Scientist: A phenylalanine sits in a loop at this site on the target, UPF0102 protein DFJ65_1685 from Dermacoccaceae. We start with a 66-residue minibinder.

The target sequence is MDEEMTRHRRSLGAQGEEIAADYLRSLDWSLLERNWRCNEGELDMIAYDCETGAVVAVEVKTRNTAHFGRPVEHVGQDKIDRVHRLVRRWLYEQGLFAREVRVDLIGIVLVDDAVVDLEHLRDIA

The starting binder is MSKYTEEEKEILFEKALAFFSRKFPKLEKRLGEALKTDPEEARRIMRQMDSLAQFAVQTFKQILEQ

Co-folded model of the target and the binder:
Amino acid sequence: MDEEMTRHRRSLGAQGEEIAADYLRSLDWSLLERNWRCNEGELDMIAYDCETGAVVAVEVKTRNTAHFGRPVEHVGQDKIDRVHRLVRRWLYEQGLFAREVRVDLIGIVLVDDAVVDLEHLRDIA
Amino acid sequence: MSKYTEEEKEILFEKALAFFSRKFPKLEKRLGEALKTDPEEARRIMRQMDSLAQFAVQTFKQILEQ
Repeated sequence: MDEEMTRHRRSLGAQGEEIAADYLRSLDWSLLERNWRCNEGELDMIAYDCETGAVVAVEVKTRNTAHFGRPVEHVGQDKIDRVHRLVRRWLYEQGLFAREVRVDLIGIVLVDDAVVDLEHLRDIA
Repeated sequence: MSKYTEEEKEILFEKALAFFSRKFPKLEKRLGEALKTDPEEARRIMRQMDSLAQFAVQTFKQILEQ
């Protein structure tokens, strides 16, 4: 299992998601789900923000250059609305309840496998 | 106002218990390993477990209030 993952080159997106996961753990959030899929779409990450009691869908955008705007600038309202709907569906399917549901965005710039920038935008809905 | 019947609440409890029963052992295994080799990682894992426990309590309280 670990040997196969070591043999496969990780995509830019997979690298970014792992960096985002480590960042969220540094906030003491609990990671509840990763790469969840259903017939209506997918969610990158779902976490529990223990400071606010929110269940947070976290979308991760990763780029390998700083030349063309911030990674977070290209998220439209239709996507945000879908993410809200998907998180609520996930909560219901798992039997879980949240005081608040939130959508956050993490933008990461990786250059030569080094994190050059990380931006966490809270509550982008 | 009650949103769910008693039968529906019981189903929700069973689902939530199953969810947390899958998550806590993974953290416990990581904690056991970290306690041997990496105390700083162990402390981070303990805080993650506390966060998950808070979410579990929040969930069970909310089900009772439905």

Colleague: That phenylalanine is the target's F97, in the loop running from G95 to R99. All the structures and outcomes here are computed by a model rather than measured.

Scientist: Take F19L with Q54R. In the binder's first helix, F19 rests against the target's L32, W90, Q94 and L96. In the second, Q54 only grazes target Y48 and C50.

Colleague: The variant scores far below the start. L19 reaches only L96, R54 remains peripheral, and two hydrogen bonds to the target's F97 backbone disappear. Leucine may underfill this largely hydrophobic patch, though either mutation could be responsible.

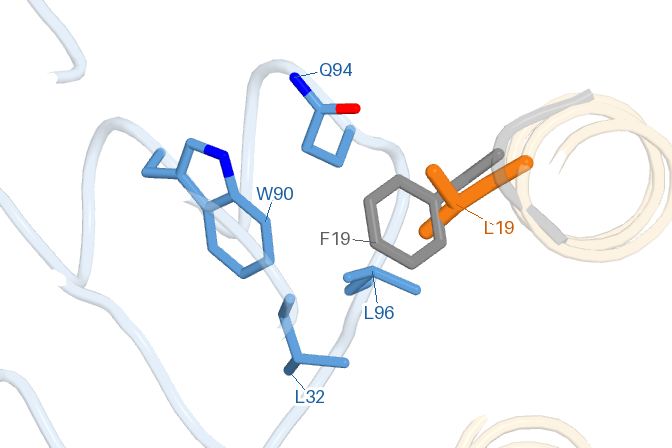
F19L beside target L32, W90, Q94 and L96, with the old side chain gray, the new one orange and target residues blue. The close-ups each come from a single predicted structure, whose polar contacts are dashed; the text counts only contacts that most of the models share.

Scientist: What about F55V? This second-helix phenylalanine lies against the target's L32, Y48, V55 and L96.

Colleague: Predicted affinity falls sharply. Of those four partners, valine keeps only Y48. A short, branched side chain probably cannot span the surface that the ring covers.

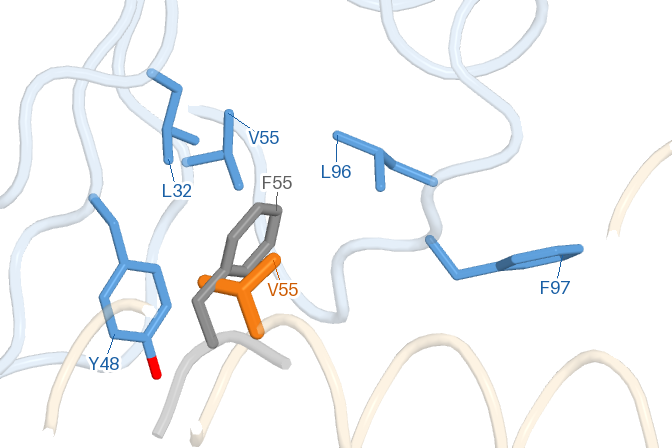
F55V with target L32, Y48, V55, L96 and F97.

Scientist: And Q58F, one turn along? Q58 hydrogen-bonds to the target's Y48, R99 and F97 backbone, and also leans on R99.

Colleague: That is computed to be favorable, and it becomes the best design so far. F58 gives up the hydrogen bonds and lies against target F97, A98 and R99. Burying a ring against this loop seems to be worth more than polar bonds that water can also supply.

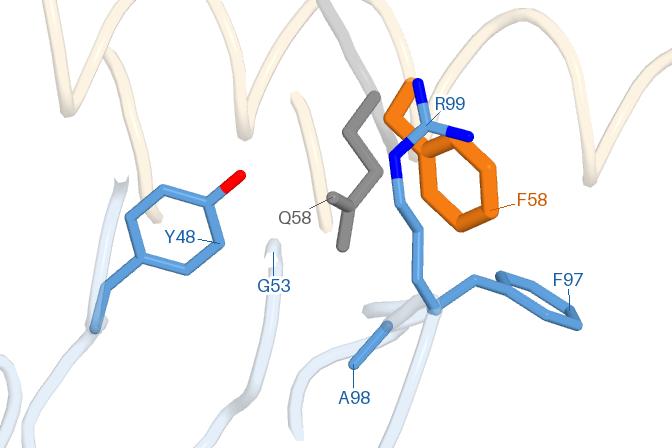
Q58F with target Y48, G53, F97, A98 and R99.

Scientist: How does E10A fare? E10, in the first helix, has no lasting contact with the target.

Colleague: It scores about level with the best design so far, so E10 stays. Alanine makes no contact either, which probably explains the indifference.

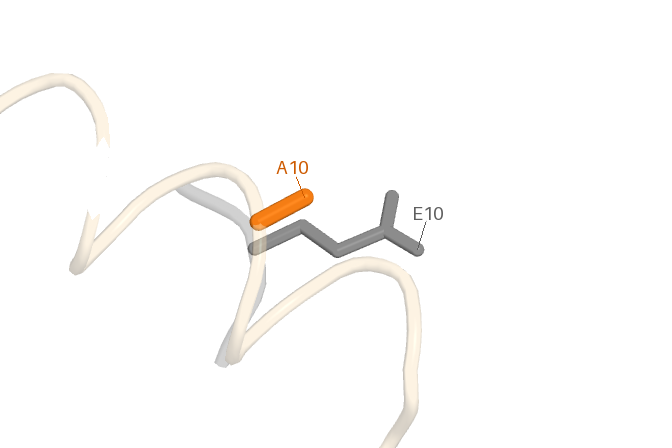
E10A, with no target residue near enough to draw.

Scientist: Q66N shortens the binder's C-terminal residue, which touches target F97.

Colleague: Predicted affinity hardly moves, and Q66 is kept. Asparagine loses the contact, while the binder's Y4 settles against F97. The terminal contact looks dispensable.

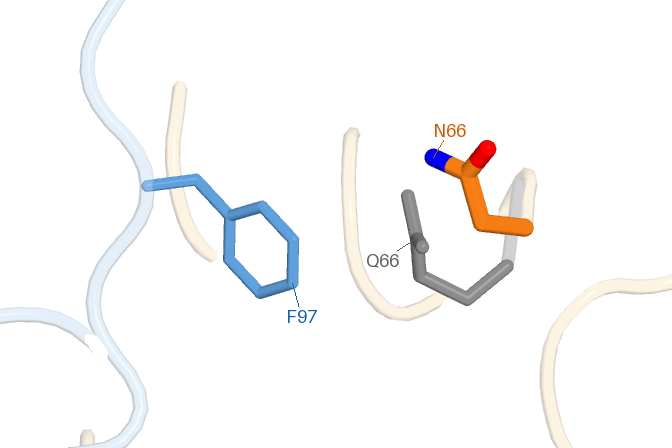
Q66N beside target F97.

Scientist: Consider A16S with R44Q. A16, in the first helix, shares a backbone-to-backbone hydrogen bond with target Q94. R44, in the second, just brushes target R25, S26 and D28.

Colleague: The pair is expected to help, and both mutations join F58 in the best design so far. S16 keeps the backbone bond, while Q44 lies against R25 and hydrogen-bonds to its backbone. Replacing a positive charge near that arginine with a neutral amide could explain the gain, but this variant does not separate the two mutations.

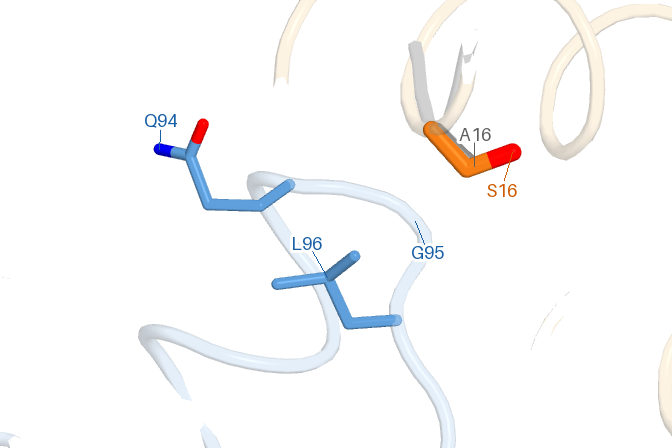
A16S with target Q94, G95 and L96.

Scientist: What of Y4D with F19E? Y4, in the binder's N-terminal loop, touches target F97, and F19 covers target L32, W90, Q94 and L96.

Colleague: The variant scores far below the best design so far, and the model finds no reliable placement for it. There are therefore no new contacts to interpret. Trading two aromatic rings for carboxylates plausibly suits these nonpolar partners poorly, but I cannot apportion the loss.

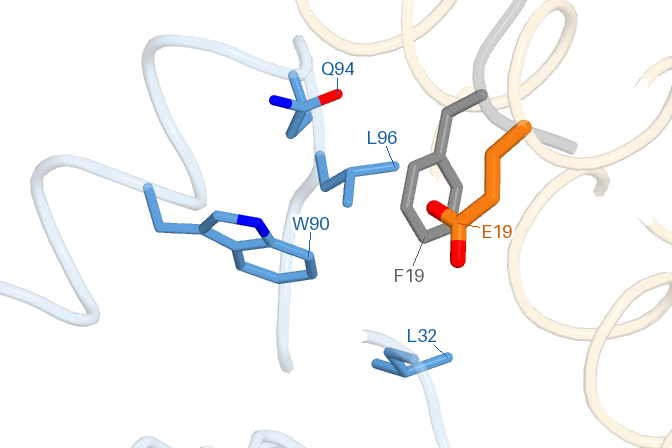
F19E with target L32, W90, Q94 and L96, shown with the models superimposed.

Scientist: Now T59Y. This second-helix threonine touches target L96 and hydrogen-bonds to the F97 backbone.

Colleague: It is computed to be strongly unfavorable. Tyrosine contacts target G95, L96 and F97 and bonds to the G95 backbone. However, the binder's L12 and I63 lose F97, and its L52 loses target S30. The ring probably takes up room that its neighbors need to close on the target.

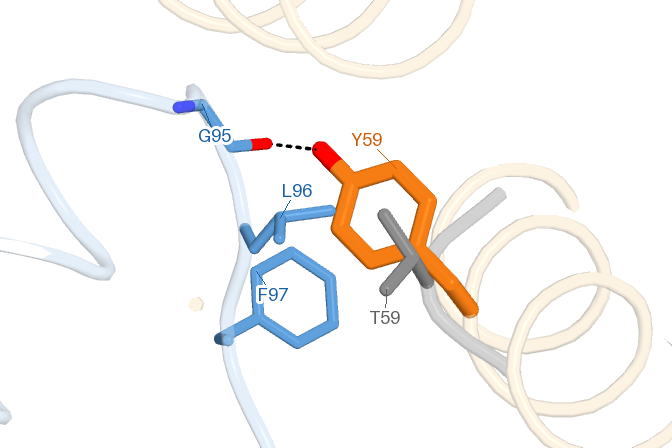
T59Y with target G95, L96 and F97.

Scientist: What does Q48N do? The binder's Q48, in the second helix, rests on target R25.

Colleague: Predicted affinity rises, so N48 is carried into the best design so far. It still touches R25 and now hydrogen-bonds to the backbones of target R25 and W29. The binder's Q44 also gains contact with target S26 and a hydrogen bond to D28. Being one carbon shorter seems to put the amide at the right distance from the backbone.

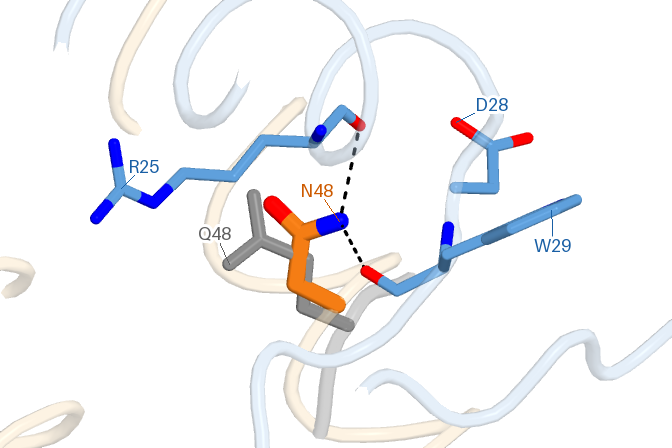
Q48N with target R25, D28 and W29.

Scientist: Take S16Y with T59W. S16 has the backbone bond to target Q94, while T59 touches target L96 and bonds to the F97 backbone.

Colleague: Together they are expected to hurt badly, and the model cannot settle on a bound arrangement. Two large rings may crowd the same stretch of the target. That fits the T59Y result, although neither mutation is isolated here.

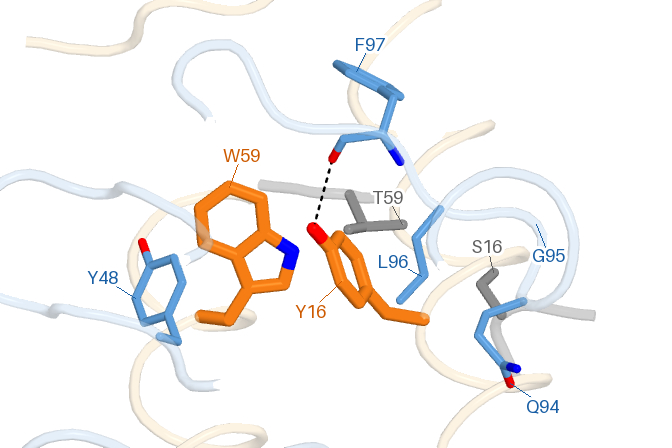
S16Y and T59W with target Y48, Q94, G95, L96 and F97.

Scientist: And K15Q? This first-helix lysine lies along the target's Q94 and G95.

Colleague: It scores far below the best design so far, and the binder sits differently. Q15 hydrogen-bonds to the backbones of target G95 and F97 and touches G95 and L96, but leaves Q94. Those bonds belong to another arrangement and apparently do not make up for losing the original fit.

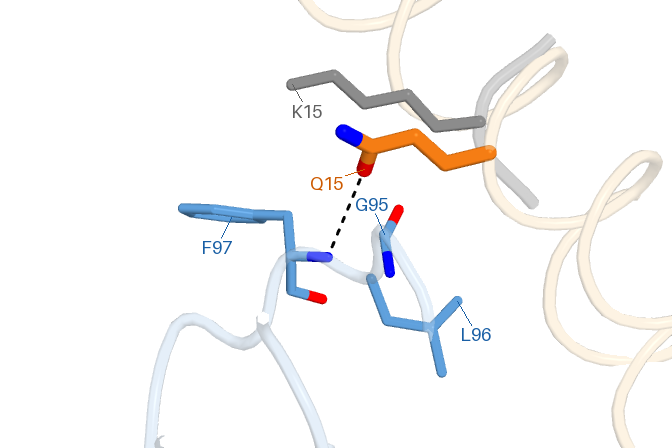
K15Q with target G95, L96 and F97, shown with the models superimposed.

Scientist: Suppose K15Q comes with Q66R. The starting points are again K15 on target Q94 and G95, and Q66 on target F97.

Colleague: Predicted affinity falls steeply, again with a shifted binder. Q15 makes the same two backbone bonds and touches G95, L96 and F97, while R66 finds no stable partner. K15Q alone causes a large loss, so it is probably enough to explain this one.

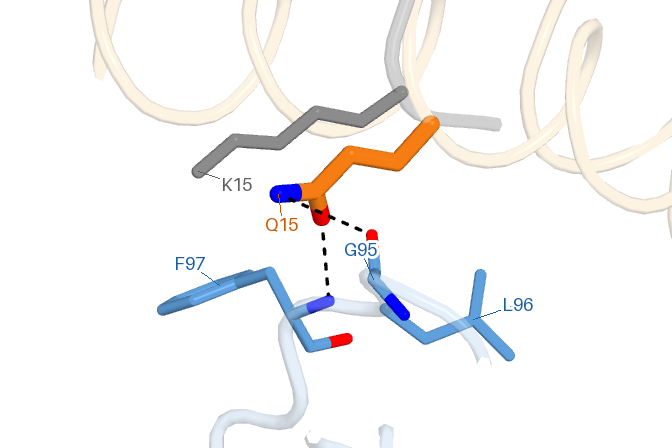
K15Q in the double variant with target G95, L96 and F97, shown with the models superimposed.

Scientist: How about R22K? R22, in the first helix, hydrogen-bonds to target Q94.

Colleague: The mutation is computed to be roughly neutral, and R22 remains. Lysine makes no lasting contact, so that hydrogen bond seems to contribute little.

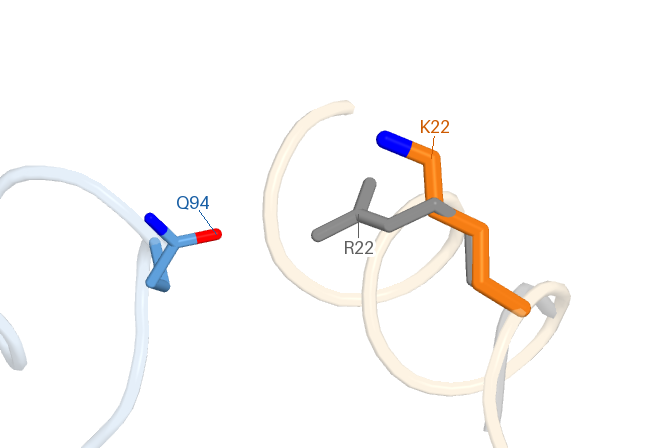
R22K beside target Q94.

Scientist: What happens with K15V, putting valine where lysine meets target Q94 and G95?

Colleague: That is expected to hurt a great deal. Valine touches only G95. The binder also loses the bonds from S16 to target Q94 and from T59 to target F97, along with Q44's contact with target S26. Since glutamine and valine both fare poorly, lysine's length or charge may matter here, where a target helix ends.

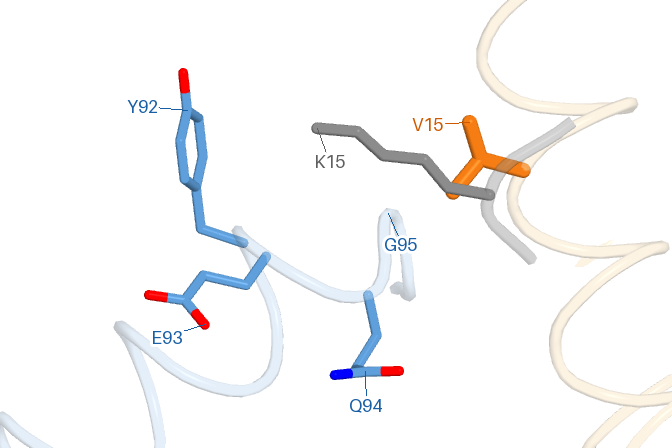
K15V with target Y92, E93, Q94 and G95.

Scientist: Consider S51A with Q62E, both in the second helix. S51 bonds to the target's D28 backbone and touches C50, while Q62 touches target F97.

Colleague: Predicted affinity is essentially unchanged, and neither is adopted. A51 loses the hydrogen bond but keeps C50, and E62 still touches F97. The retained packing may be all these positions need.

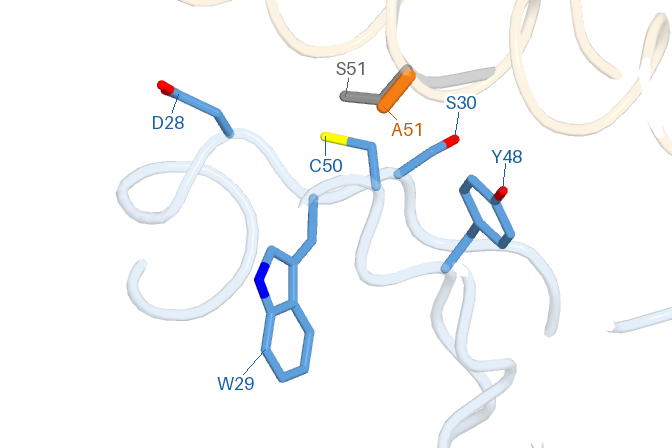
S51A with target D28, W29, S30, Y48 and C50.

Scientist: And K23N with G32A, in the first helix? K23 hydrogen-bonds to the backbone of target L32, whereas the binder's G32 has no regular target contact.

Colleague: The pair is computed to be highly unfavorable. N23 bonds to target D28 and touches C50 instead, and A32 stays out of contact. Binder K15 loses target G95, while Q44 loses target S26 and its bond to the R25 backbone. Asparagine may be too short to reach L32, or alanine may disturb the binder's own packing.

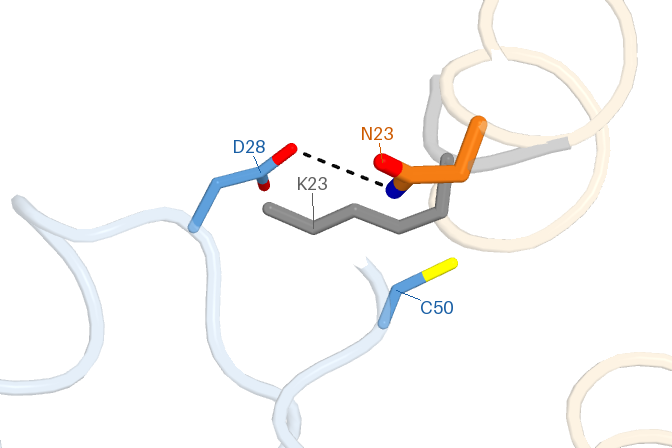
K23N with target D28 and C50, shown with the models superimposed.

Scientist: What about F19L with N48E? F19 covers target L32, W90, Q94 and L96, and N48 touches target R25 and bonds to the R25 and W29 backbones.

Colleague: This variant scores far below the best design so far and docks differently. L19 keeps L32, W90 and Q94 but loses L96, and E48 has no lasting contact. A carboxylate cannot donate hydrogen bonds as an amide does, and leucine covers less than phenylalanine, so both may contribute.

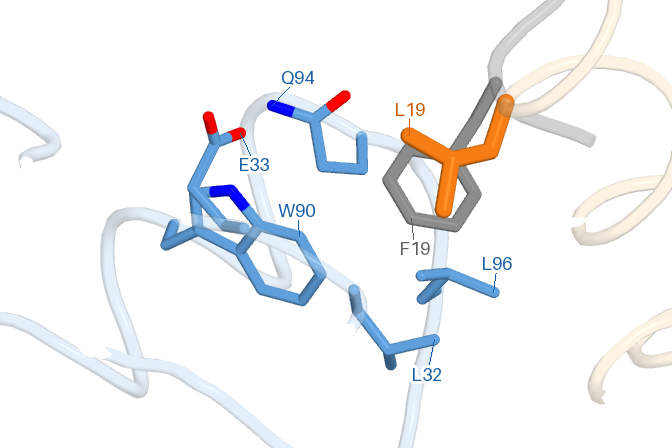
F19L with target L32, E33, W90, Q94 and L96.

Scientist: Take S16A with R30Q. S16 has its backbone bond to target Q94, and R30, in the binder's first helix, sits against the like-charged target R25.

Colleague: It is expected to make little difference, so S16 and R30 stay. Alanine keeps the backbone bond, and Q30 loses contact with R25. Unless the effects cancel, neither the serine hydroxyl nor the repulsion matters much. That hints that R44Q supplies the gain in the earlier pairing with A16S.

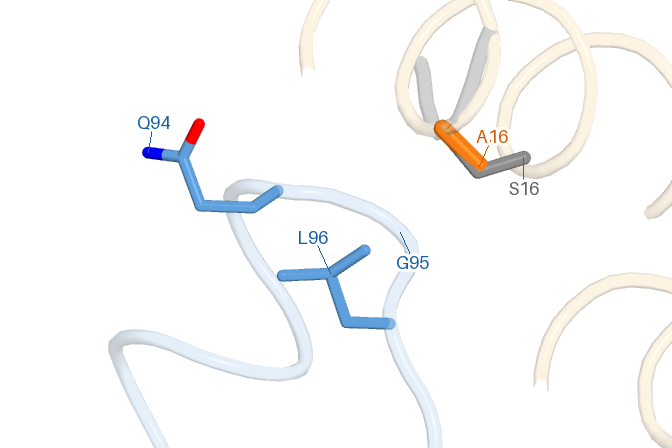
S16A with target Q94, G95 and L96.

Scientist: And S51A alone, where serine bonds to the target's D28 backbone and touches C50?

Colleague: It scores on a par with the best design so far and is not adopted. Alanine retains C50, so the hydrogen bond appears optional.

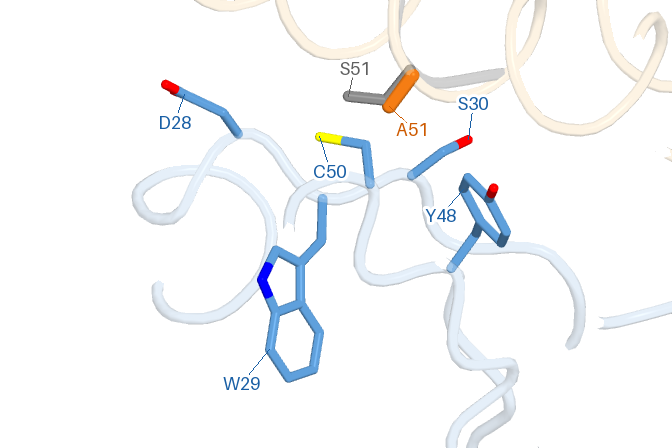
S51A alone with target D28, W29, S30, Y48 and C50.

Scientist: Which design comes out best overall?

Colleague: The one carrying A16S, R44Q, Q48N and Q58F. It scores far above the start, and its interface is predicted with confidence.

Its sequence is MSKYTEEEKEILFEKSLAFFSRKFPKLEKRLGEALKTDPEEARQIMRNMDSLAQFAVFTFKQILEQ

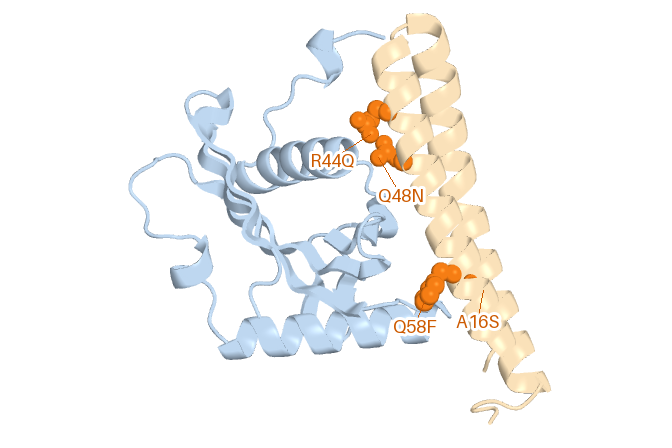
The whole final complex, with the target pale blue, the binder pale orange and side chains that differ from the start as orange spheres.

Scientist: So what does this target want from a binder?

Colleague: The predictions favor aromatic cover over the target's L32, L96 and F97 region. Binder F55 spans target L32, Y48, V55 and L96, and F58 lies along F97 to R99. F19 also seems worth keeping, though it is only ever changed alongside another residue. Near the target's G95 and L96, they favor lysine at binder position 15 and a compact threonine at 59.

Around the target's R25 to W29, they favor neutral amides that reach the backbone: asparagine at binder position 48 and probably glutamine at 44. Binder positions 10, 22, 51 and 66 tolerate the substitutions tried, and 16, 30 and 62 appear to tolerate modest ones. The predictions argue against shrinking F55, replacing K15 or putting a large ring at 59. Less certainly, they also disfavor shrinking or charging F19, shortening K23 and placing an acid at 48.